The target surface covered by the starting antibody Fv combined a row of β-strands, several basic side chains, and a short helix with its adjoining loop. It belonged to a SWIM-type domain-containing protein from Eubacteriales. All structures were computer models, and effects on binding were predicted from those models rather than measured.

Target sequence: MLRKLLGKVEAGRFGRALAGLQAGWQWEVRHRVFVARGVELRGKVKYSSKVYSVSISPKGASCSCDDFINRGVLCMHIAFVAMAELSHEAAERSAHRQVQEVRAGQ

Starting Fv: VH: EVKLEESGGGLVQPGGSMKLSCVASRFSLENVWVNWVRQSPEKGLEWVAQIDSEFNDYATHYAESVKGRFTISRDDSKSSVYLQMNNLRAEDTGIYYCTGPRFINWGQGTLVTVSA VL: DIVMTQAAPSVPVTPGESVSISCRSSKSLLYNNRNTYLYWFLQRPGQSPQLLIYRDDTRASGVPDRFSGSGSGTAFTLRISRVEAEDVGVYYCMQELQNPLTFGAGTKLELK

A model of the two together, with the target as the first chain:
């Protein structure tokens, strides 16, 4: 779901979301529930005194930013959340594998 | 700036049919879910139907009072959502709104009157 | 179905005063001890409903900070400080915890 969503993001918005991930924008998760077709996510994106409410689910995506409110597009904040969540999942898998490798070497 | 615009309402006899349209302008529907909500003096605001985005295979949901009689559909290439209403009853009378996610964007509504 | 109750059909107010509008739900709208699935709308005469407040989110874009929401899982209050003439209309609460989505009957704010 999240990878498919990112593939639909316009290139400029994708680039700005990636820049946000690298700049350490904060993704504050308020709701994360895994479901049959993906994940239900709700929370807040925070950077430079700005706060945006973001939701992603199989039903669709939304954001409180003007780009989404006025155009209904997958804005840079929605893209950023998808990137942050995929990075979180990758880090969780790597941490788990590392623990297993240490235990195996003991 | 009007982002959602309903049309297709009017006068219809009980047992009749009517199709409502909701057209988005300068606002993409393809990644959002859309609701129909109706309003009458007797029942106030009442949720009618919802259609999900393609991520959930355009799944549909209905209020029990309209299930089997109403069909929500969408055509993202025309930025449109539809409500096909069959076997209409007097209690279906009201103003019908389409709304986007989080109920941020509402259309102006279209009046449906079901009367003999 | 979750029943949303707004006990007061109307509330009179003098401009410049503060007012509170109440809403109750028949079930808790609190999910996972963090999210409350309650919304507030204003419908001005001849207009569509306008979103005011997400209870588990932020105030909607362009809504003045004199509007604020509070409450517990089944009892909710919309507070309007320094009421202005443009605040006249009918206020609705709504739950999005479960289908069917349900609304309160509305509370009409009237200037004295």
């Amino acid at each position: 779901m999240l990878r498919k969503l990112l593939g639909k993001v316009e290139a400029g918005r994708f680039g700005r979301a990636l820049a946000g991930l690298q700049a350490g924008w904060q993704w504050e998760v308020r709701h994360r529930v895994f479901v049959a077709r993906g994940v239900e996510l709700r929370g807040k994106v925070k950077y430079s005194s700005k706060v945006y409410s973001v939701s992603i689910s199989p039903k669709g995506a939304s954001c409180s930013c003007d780009d989404f409110i006025n155009r209904g597009v997958l804005c840079m904040h929605i893209a950023f959340v998808a990137m942050a969540e995929l990075s979180h999942e990758a880090a969780e898998r790597s941490a788990h594998r590392q623990v297993q490798e240490v235990r195996a070497g003991q | 700036e009007v982002k959602l615009e309903e049309s297709g309402g009017g006068l219809v006899q009980p047992g009749g049919s009517m199709k409502l349209s909701c057209v988005a302008s300068r606002f993409s529907l393809e990644n959002v879910w859309v609701n129909w909500v109706r309003q009458s003096p007797e029942k106030g605001l009442e949720w009618v139907a919802q259609i999900d985005s393609e991520f959930n295979d355009y799944a549909t949901h209905y209020a029990e009072s309209v299930k089997g009689r109403f069909t929500i559909s969408r055509d993202d290439s025309k930025s449109s959502v539809y409500l096909q209403m069959n076997n209409l009853r007097a209690e279906d009378t009201g103003i019908y709104y389409c709304t986007g996610p989080r109920f941020i964007n509402w259309g102006q509504g279209t009046l449906v009157t079901v009367s003999a | 179905d979750i029943v949303m109750t707004q006990a007061a059909p109307s509330v009179p107010v003098t401009p410049g005063e503060s007012v509170s509008i109440s809403c109750r739900s028949s079930k808790s709208l609190l999910y996972n001890n963090r999210n409350t699935y309650l919304y507030w709308f204003l419908q001005r005469p001849g207009q569509s409903p306008q979103l005011l407040i997400y209870r588990d989110d932020t105030r909607a874009s362009g809504v003045p900070d004199r509007f604020s929401g509070s409450g517990s899982g089944t009892a909710f209050t919309l507070r309007i400080s320094r009421v202005e003439a443009e605040d006249v209309g009918v206020y609705y609460c709504m739950q999005e915890l479960q289908n069917p989505l349900t609304f309160g009957a509305g509370t009409k704010l009237e200037l004295k």

Residues were numbered sequentially along each chain, with VH or VL marking those of the antibody. Each trial was made from, and compared with, the parent sequence, meaning the best design up to that point. Substitutions were carried forward only where stated.

## Trial 1: VL Asn35

The substitution VL p.Asn35Ala removed a CDR-L1 amide that hydrogen-bonded to the backbone of target Arg30. Predicted affinity was essentially unchanged. Alanine only grazed that arginine, suggesting that the bond had contributed little.

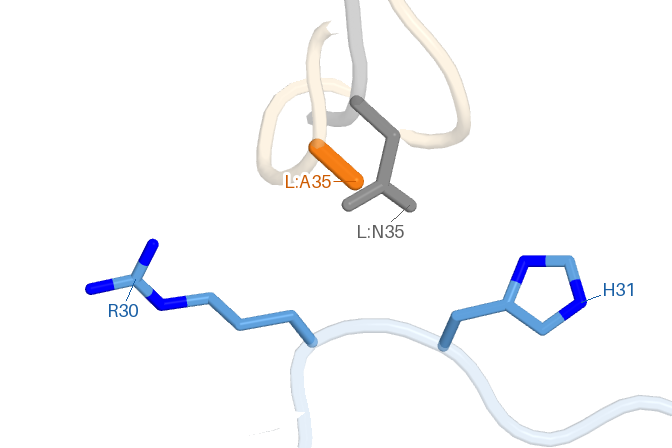
VL p.Asn35Ala beside target Arg30 and His31, with the old side chain in gray, the new one in orange and target residues in blue. Dashes in these pictures mark polar contacts in a single prediction; a bond that most other predictions lack is treated as absent in the text.

## Trial 2: VL Asp56 and Thr58

In CDR-L2, VL p.Asp56Thr was combined with VL p.Thr58His. The aspartate had lightly touched target Arg30, and the threonine target Lys44 and Ser53. The pair produced a large predicted loss, and the complex could not be modelled reliably. Such faint contacts did not explain this, although lost negative charge or added bulk may have mattered.

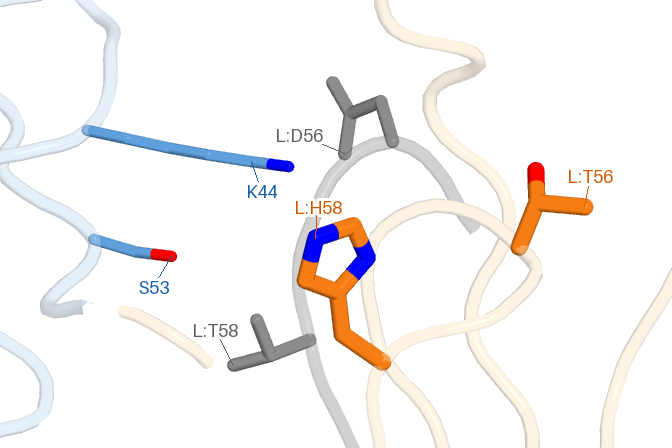
VL p.Thr58His and p.Asp56Thr, with target Lys44 and Ser53.

## Trial 3: VH Arg26 and Phe55

VH p.Arg26Lys altered a CDR-H1 residue that brushed target Asn70 and Arg71, while VH p.Phe55Trp enlarged a CDR-H2 ring lying against target Lys4, Leu5, Lys8 and Pro58. The variant came out ahead in the prediction and became the parent sequence.

Lysine kept the same marginal contacts. Tryptophan retained target Leu5 and Pro58 and exchanged the two lysines for Gly60, Ala61 and Leu74, while VH Asn31 lost its hydrogen bond to target Lys8. Better coverage of a nonpolar patch by the larger ring was the likely reason, although neither substitution was tested alone.

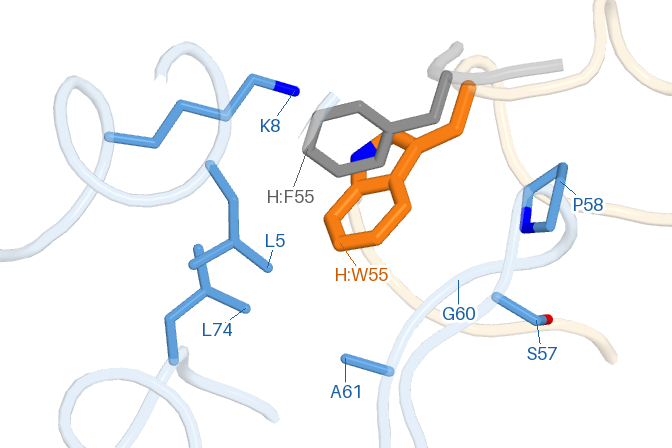
VH p.Phe55Trp among target Leu5, Lys8, Pro58, Gly60, Ala61 and Leu74.

## Trial 4: VH Asn56

VH p.Asn56Arg replaced a CDR-H2 residue that hydrogen-bonded to target Arg37 and met target Pro58 through both packing and a backbone hydrogen bond. The modelled interaction became much weaker, with no dependable binding geometry. A long cation probably fitted poorly here and repelled target Arg37.

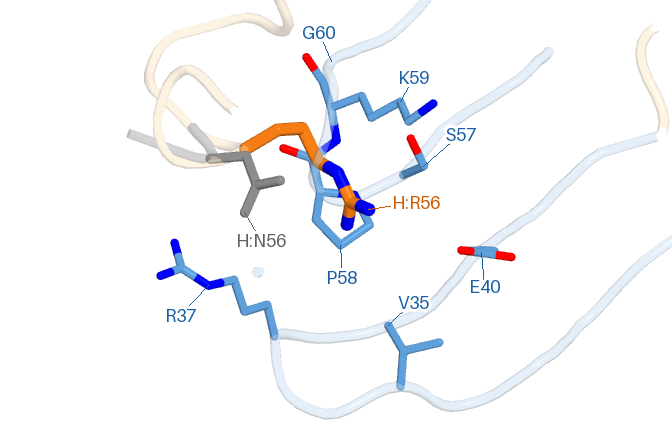
VH p.Asn56Arg overlaid on the parent's pose, near target Arg37, Pro58 and Lys59.

## Trial 5: VH Asp52 and VL Arg34

This trial paired VH p.Asp52Glu, at a residue resting on target Lys59, with VL p.Arg34Ser, at one lying against the similarly charged target Arg30. The prediction was about level with the parent sequence. Glutamate kept the lysine contact, and serine touched target Arg30 and hydrogen-bonded to its backbone. Any benefit from relieving the repulsion was apparently small or offset.

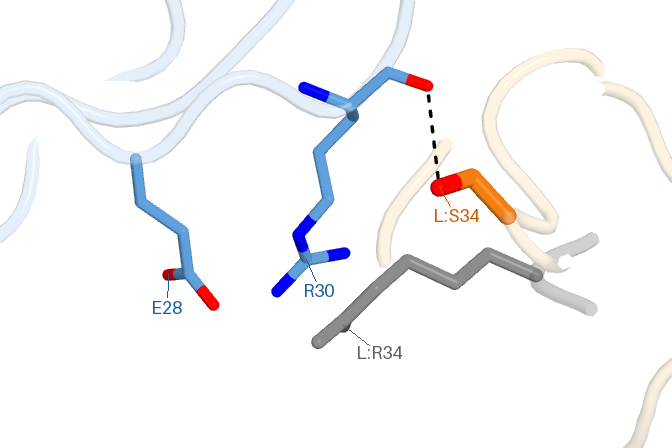
VL p.Arg34Ser beside target Glu28 and Arg30.

## Trial 6: VH Val32

VH p.Val32Gln put a longer, polar side chain where a CDR-H1 valine sat against target Phe68. Predicted affinity was lower. Glutamine kept that contact and bonded to the backbone of target Gly72, and gains elsewhere included a salt bridge from VH Glu54 to target Lys8. The cost of fitting a larger amide against the ring may have outweighed these additions.

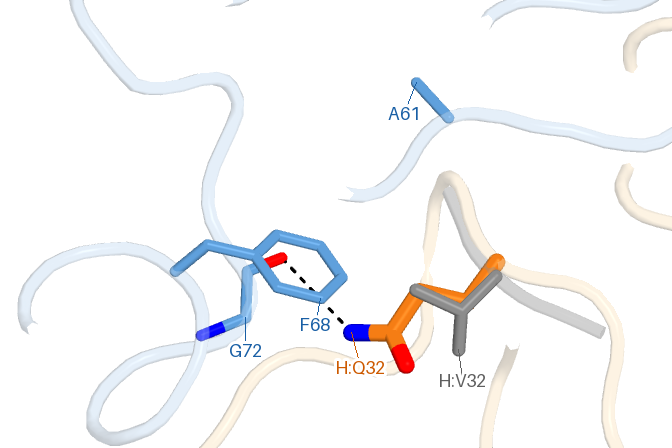
VH p.Val32Gln with target Ala61, Phe68 and Gly72.

## Trial 7: VH Asp52 and VL Tyr31

Two prolines were introduced by VH p.Asp52Pro and VL p.Tyr31Pro. The aspartate had contacted target Lys59, and the tyrosine target His31 and Val33. This variant greatly underperformed in silico.

VH Pro52 still reached the lysine, but VL Pro31 made no lasting contact. VH Asn56 lost its hydrogen bonds to target Arg37 and Pro58, as did VH Asn105 to target Ile69. Both the missing aromatic ring and proline's constraint on loop shape could have contributed.

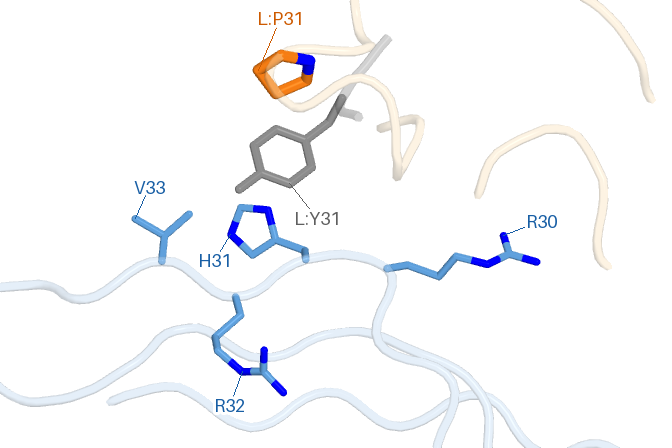
VL p.Tyr31Pro alongside target Arg30, His31, Arg32 and Val33.

## Trial 8: VH Asp52 and Asp57

VH p.Asp52Ser and VH p.Asp57Asn neutralized two CDR-H2 carboxylates, the first against target Lys59 and the second in a salt bridge with target Arg37. A large predicted loss followed, and the Fv could not be placed with certainty. The loop probably needed negative charge opposite these basic residues, though the two effects could not be separated.

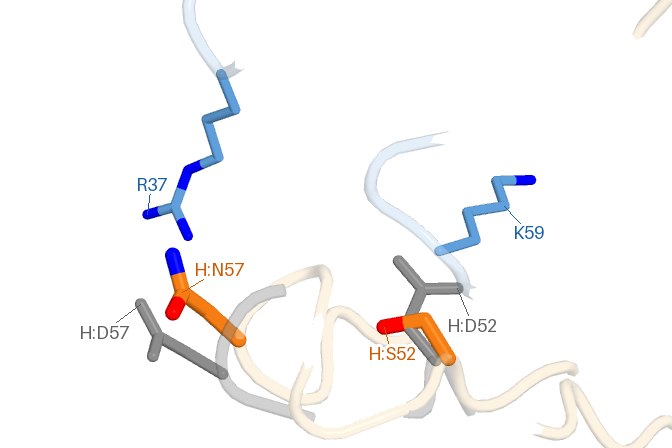
VH p.Asp57Asn and p.Asp52Ser overlaid on the parent's pose, with target Arg37 and Lys59.

## Trial 9: VH Ser53 and Asn56

VH p.Ser53Arg was tested with VH p.Asn56Phe. The serine had hydrogen-bonded to the backbone of target Lys59, and the asparagine to target Arg37 and Pro58. The design came out far behind in the prediction and yielded no trustworthy complex. Bulky replacements plausibly prevented the close approach that backbone pairing requires.

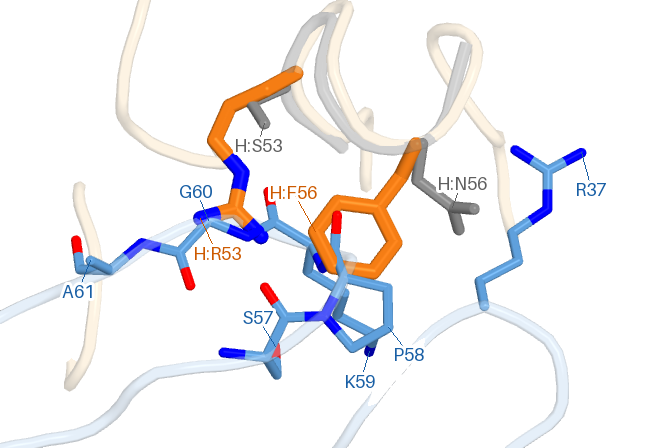
VH p.Asn56Phe and p.Ser53Arg overlaid on the parent's pose, near target Arg37, Pro58 and Lys59.

## Trial 10: VH Asn31

VH p.Asn31Leu changed a CDR-H1 residue that paired backbone to backbone with target Ala61 and leaned on target Leu74. Predicted affinity was much lower, and the binding mode became uncertain. Because leucine is similar in size, the amide's polarity or its influence on loop conformation was probably what mattered.

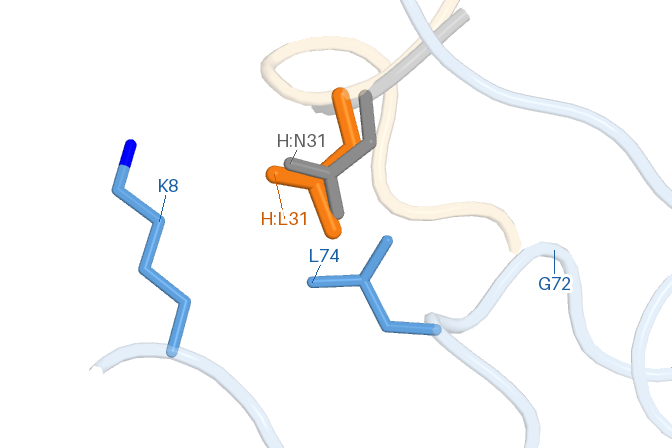
VH p.Asn31Leu with target Lys8, Gly72 and Leu74.

## Trial 11: VH Val32

VH p.Val32Leu lengthened the side chain touching target Phe68 while keeping it nonpolar. The modelled interaction weakened sharply. Leucine still met the ring, but VH Asn105 lost its bond to the backbone of target Ile69. Together with the glutamine result, this suggested a site suited to valine's compact, β-branched shape, where hydrophobicity alone was insufficient.

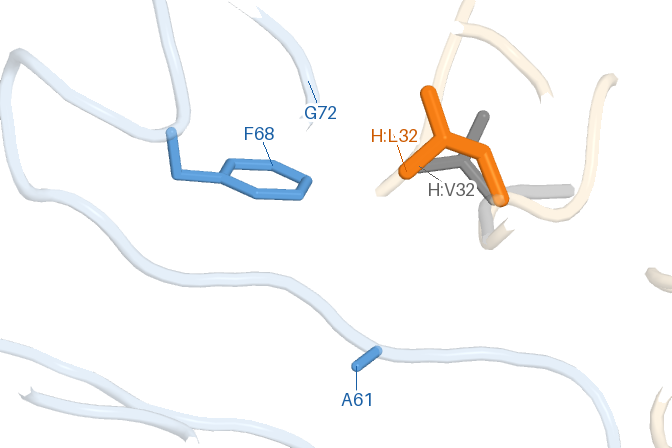
VH p.Val32Leu with target Ala61, Phe68 and Gly72.

## Trial 12: VH Gln50

VH p.Gln50Asn shortened by one methylene a CDR-H2 side chain that hydrogen-bonded to target Lys59. The result was a predicted loss. Asparagine had no consistent contact with the target, presumably because its amide fell short of the lysine.

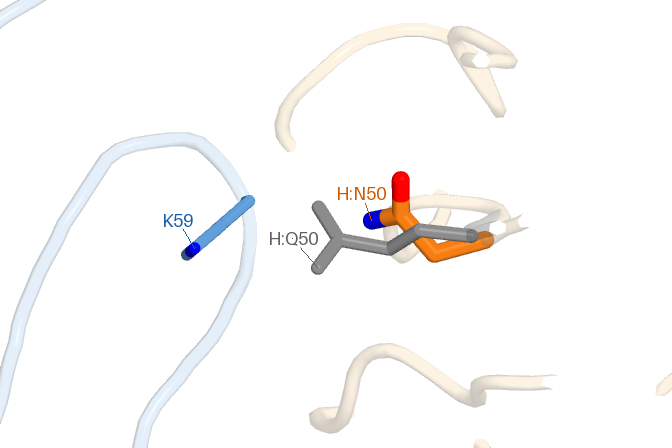
VH p.Gln50Asn and target Lys59.

## Trial 13: VL Asn35

VL p.Asn35Ala was tried again, now in a parent sequence where the asparagine had no stable target contact. It outperformed that parent in silico and was carried forward. Alanine settled against target Arg30. In trial 1 the substitution had cost a hydrogen bond, whereas here it replaced an unengaged polar group, which may explain why its effect depended on the background.

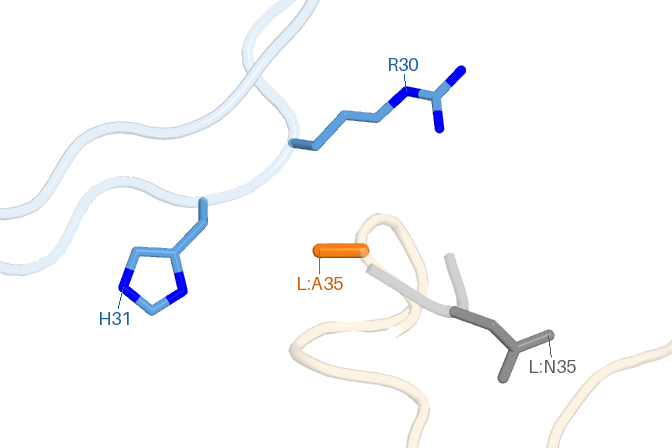
VL p.Asn35Ala near target Arg30 and His31, with the earlier binder overlaid on the new pose.

## Trial 14: VL Tyr37

VL p.Tyr37Gln replaced a CDR-L1 tyrosine that lay against target His31 and Arg42 and hydrogen-bonded to the histidine. Predicted affinity fell steeply. Glutamine bonded to target Arg42 but reproduced none of the packing, implying that a flexible amide could not stand in for the broad phenolic ring.

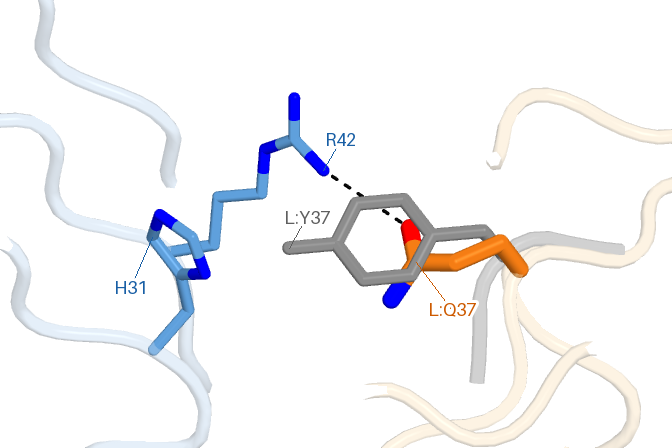
VL p.Tyr37Gln with target His31 and Arg42.

## Trial 15: VH Asp52 and Pro101

VH p.Asp52Tyr, at the contact with target Lys59, accompanied VH p.Pro101Leu, at a CDR-H3 residue resting on target Ser62 and Phe68. The pair came out behind in the prediction. Tyrosine kept the lysine contact and leucine kept only the phenylalanine. The Fv shifted, forming some new contacts but drawing VH Trp33 off target Gly60 and Ala61. Either larger side chain could have caused the displacement.

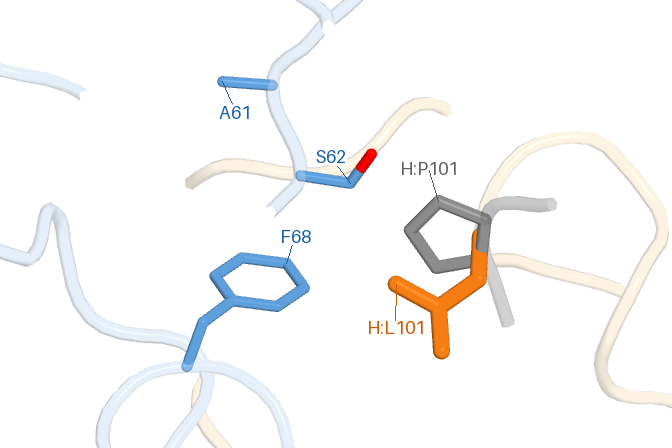
VH p.Pro101Leu with target Ala61, Ser62 and Phe68.

## Trial 16: VH Arg102

VH p.Arg102Asp reversed the charge of a CDR-H3 residue that hydrogen-bonded to target Ser53 and touched target Ser55. It gave a predicted gain and joined the parent sequence.

Aspartate bonded to target Ser62, and VL Arg55 gained a bond to the backbone of target Ser53, although VH Pro101 no longer touched target Ser62. A short acid probably suited the neighbourhood of target Arg42 better, and may have left room for VL Arg55 to engage.

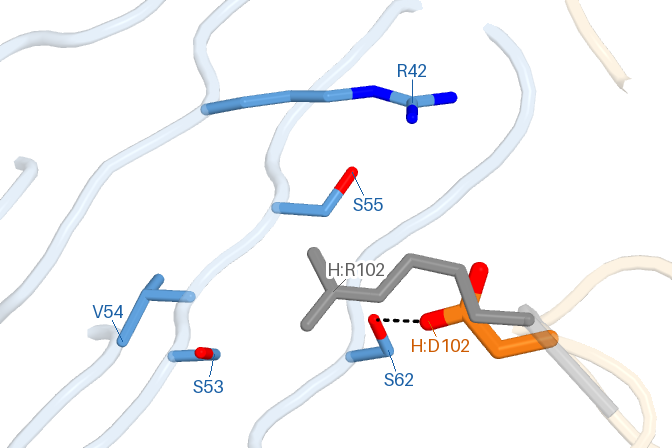
VH p.Arg102Asp among target Arg42, Ser53, Ser55 and Ser62.

## Trial 17: VL Tyr37 and Asp56

VL p.Tyr37Phe was combined with VL p.Asp56Ile. The tyrosine had bonded to target His31 and rested on Arg42, and the aspartate by now formed a salt bridge with target Arg30. The modelled interaction was far weaker. Phenylalanine lay against target Val35 instead, isoleucine found no regular partner, and VL Arg55 and Thr58 lost bonds to target Ser53 and Lys44, respectively. Removing the hydroxyl and carboxylate together apparently loosened a wider polar network.

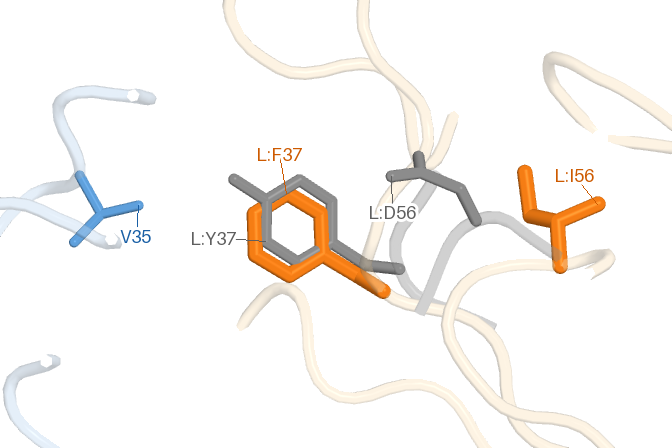
VL p.Tyr37Phe and p.Asp56Ile with target Val35, the earlier binder being overlaid on the new pose.

## Trial 18: VH Phe27 and Asp102

VH p.Phe27Leu removed a ring that lay across target Phe68, Ile69, Arg71 and Gly72, and VH p.Asp102Phe replaced the acid bonded to target Ser62. The variant underperformed by a wide margin in silico, and no credible arrangement of the complex emerged. Poorer packing at the helix, a bulky ring among the target's serines, or both could have been responsible.

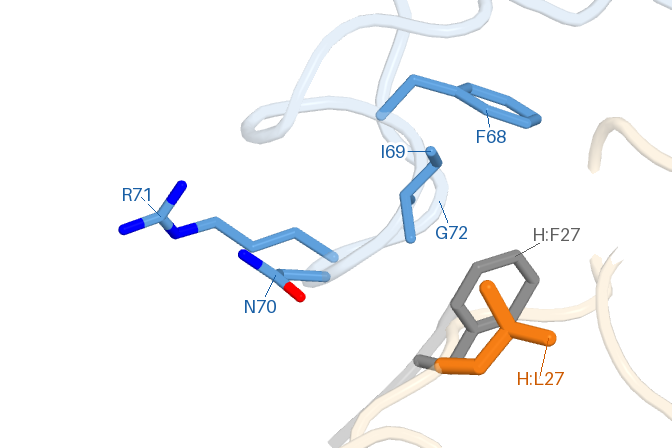
VH p.Phe27Leu with target Phe68, Ile69, Asn70, Arg71 and Gly72.

## The resulting interface

The best design overall carried VH p.Arg26Lys, VH p.Phe55Trp, VH p.Arg102Asp and VL p.Asn35Ala. Its complex was modelled with confidence, and its predicted affinity was far higher than that of the starting Fv.

Final Fv: VH: EVKLEESGGGLVQPGGSMKLSCVASKFSLENVWVNWVRQSPEKGLEWVAQIDSEWNDYATHYAESVKGRFTISRDDSKSSVYLQMNNLRAEDTGIYYCTGPDFINWGQGTLVTVSA VL: DIVMTQAAPSVPVTPGESVSISCRSSKSLLYNNRATYLYWFLQRPGQSPQLLIYRDDTRASGVPDRFSGSGSGTAFTLRISRVEAEDVGVYYCMQELQNPLTFGAGTKLELK

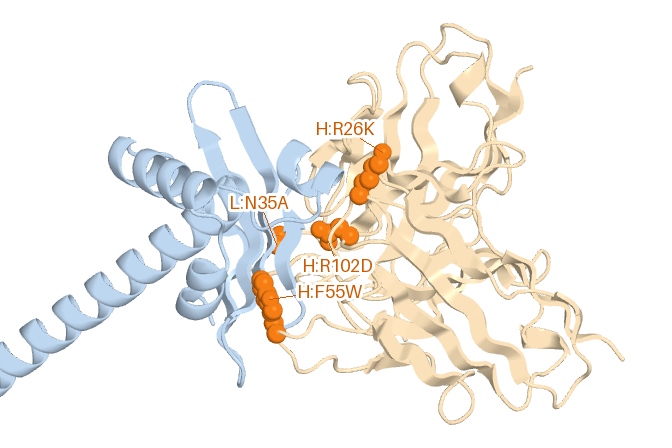
The whole final complex, with the target in pale blue, the binder in pale orange and side chains differing from the start as orange spheres.

The predictions favored closely fitted nonpolar side chains at two sites on the target. At the helix bearing Phe68 and Ile69, these were the aromatic VH Phe27 and compact VH Val32, supported by VH Pro101 and Ile104. Over target Leu5, Gly60, Ala61 and Leu74, the preferred design placed a tryptophan at VH 55. Small polar residues at VH 31, 53 and 56 paired with the target backbone between Pro58 and Ala61, and VH 50 appeared to need glutamine's reach to target Lys59.

Across the basic face, the predictions favored acids, with VH Asp57 opposite target Arg37, VL Asp56 opposite target Arg30, and VH Asp102 bonded to target Ser62. They also favored tyrosines at VL 31 and 37 around target His31 and, in the later background, alanine at VL 35. Support for VH 27, 53, 55 and 57 and VL 31 and 56 was less direct, since these changed only in pairs. The changes to avoid, according to the models, were lengthening VH 32, putting bulky or nonpolar residues at the backbone-pairing positions, and removing the tyrosines or salt-bridging acids that faced the target's strands and loops.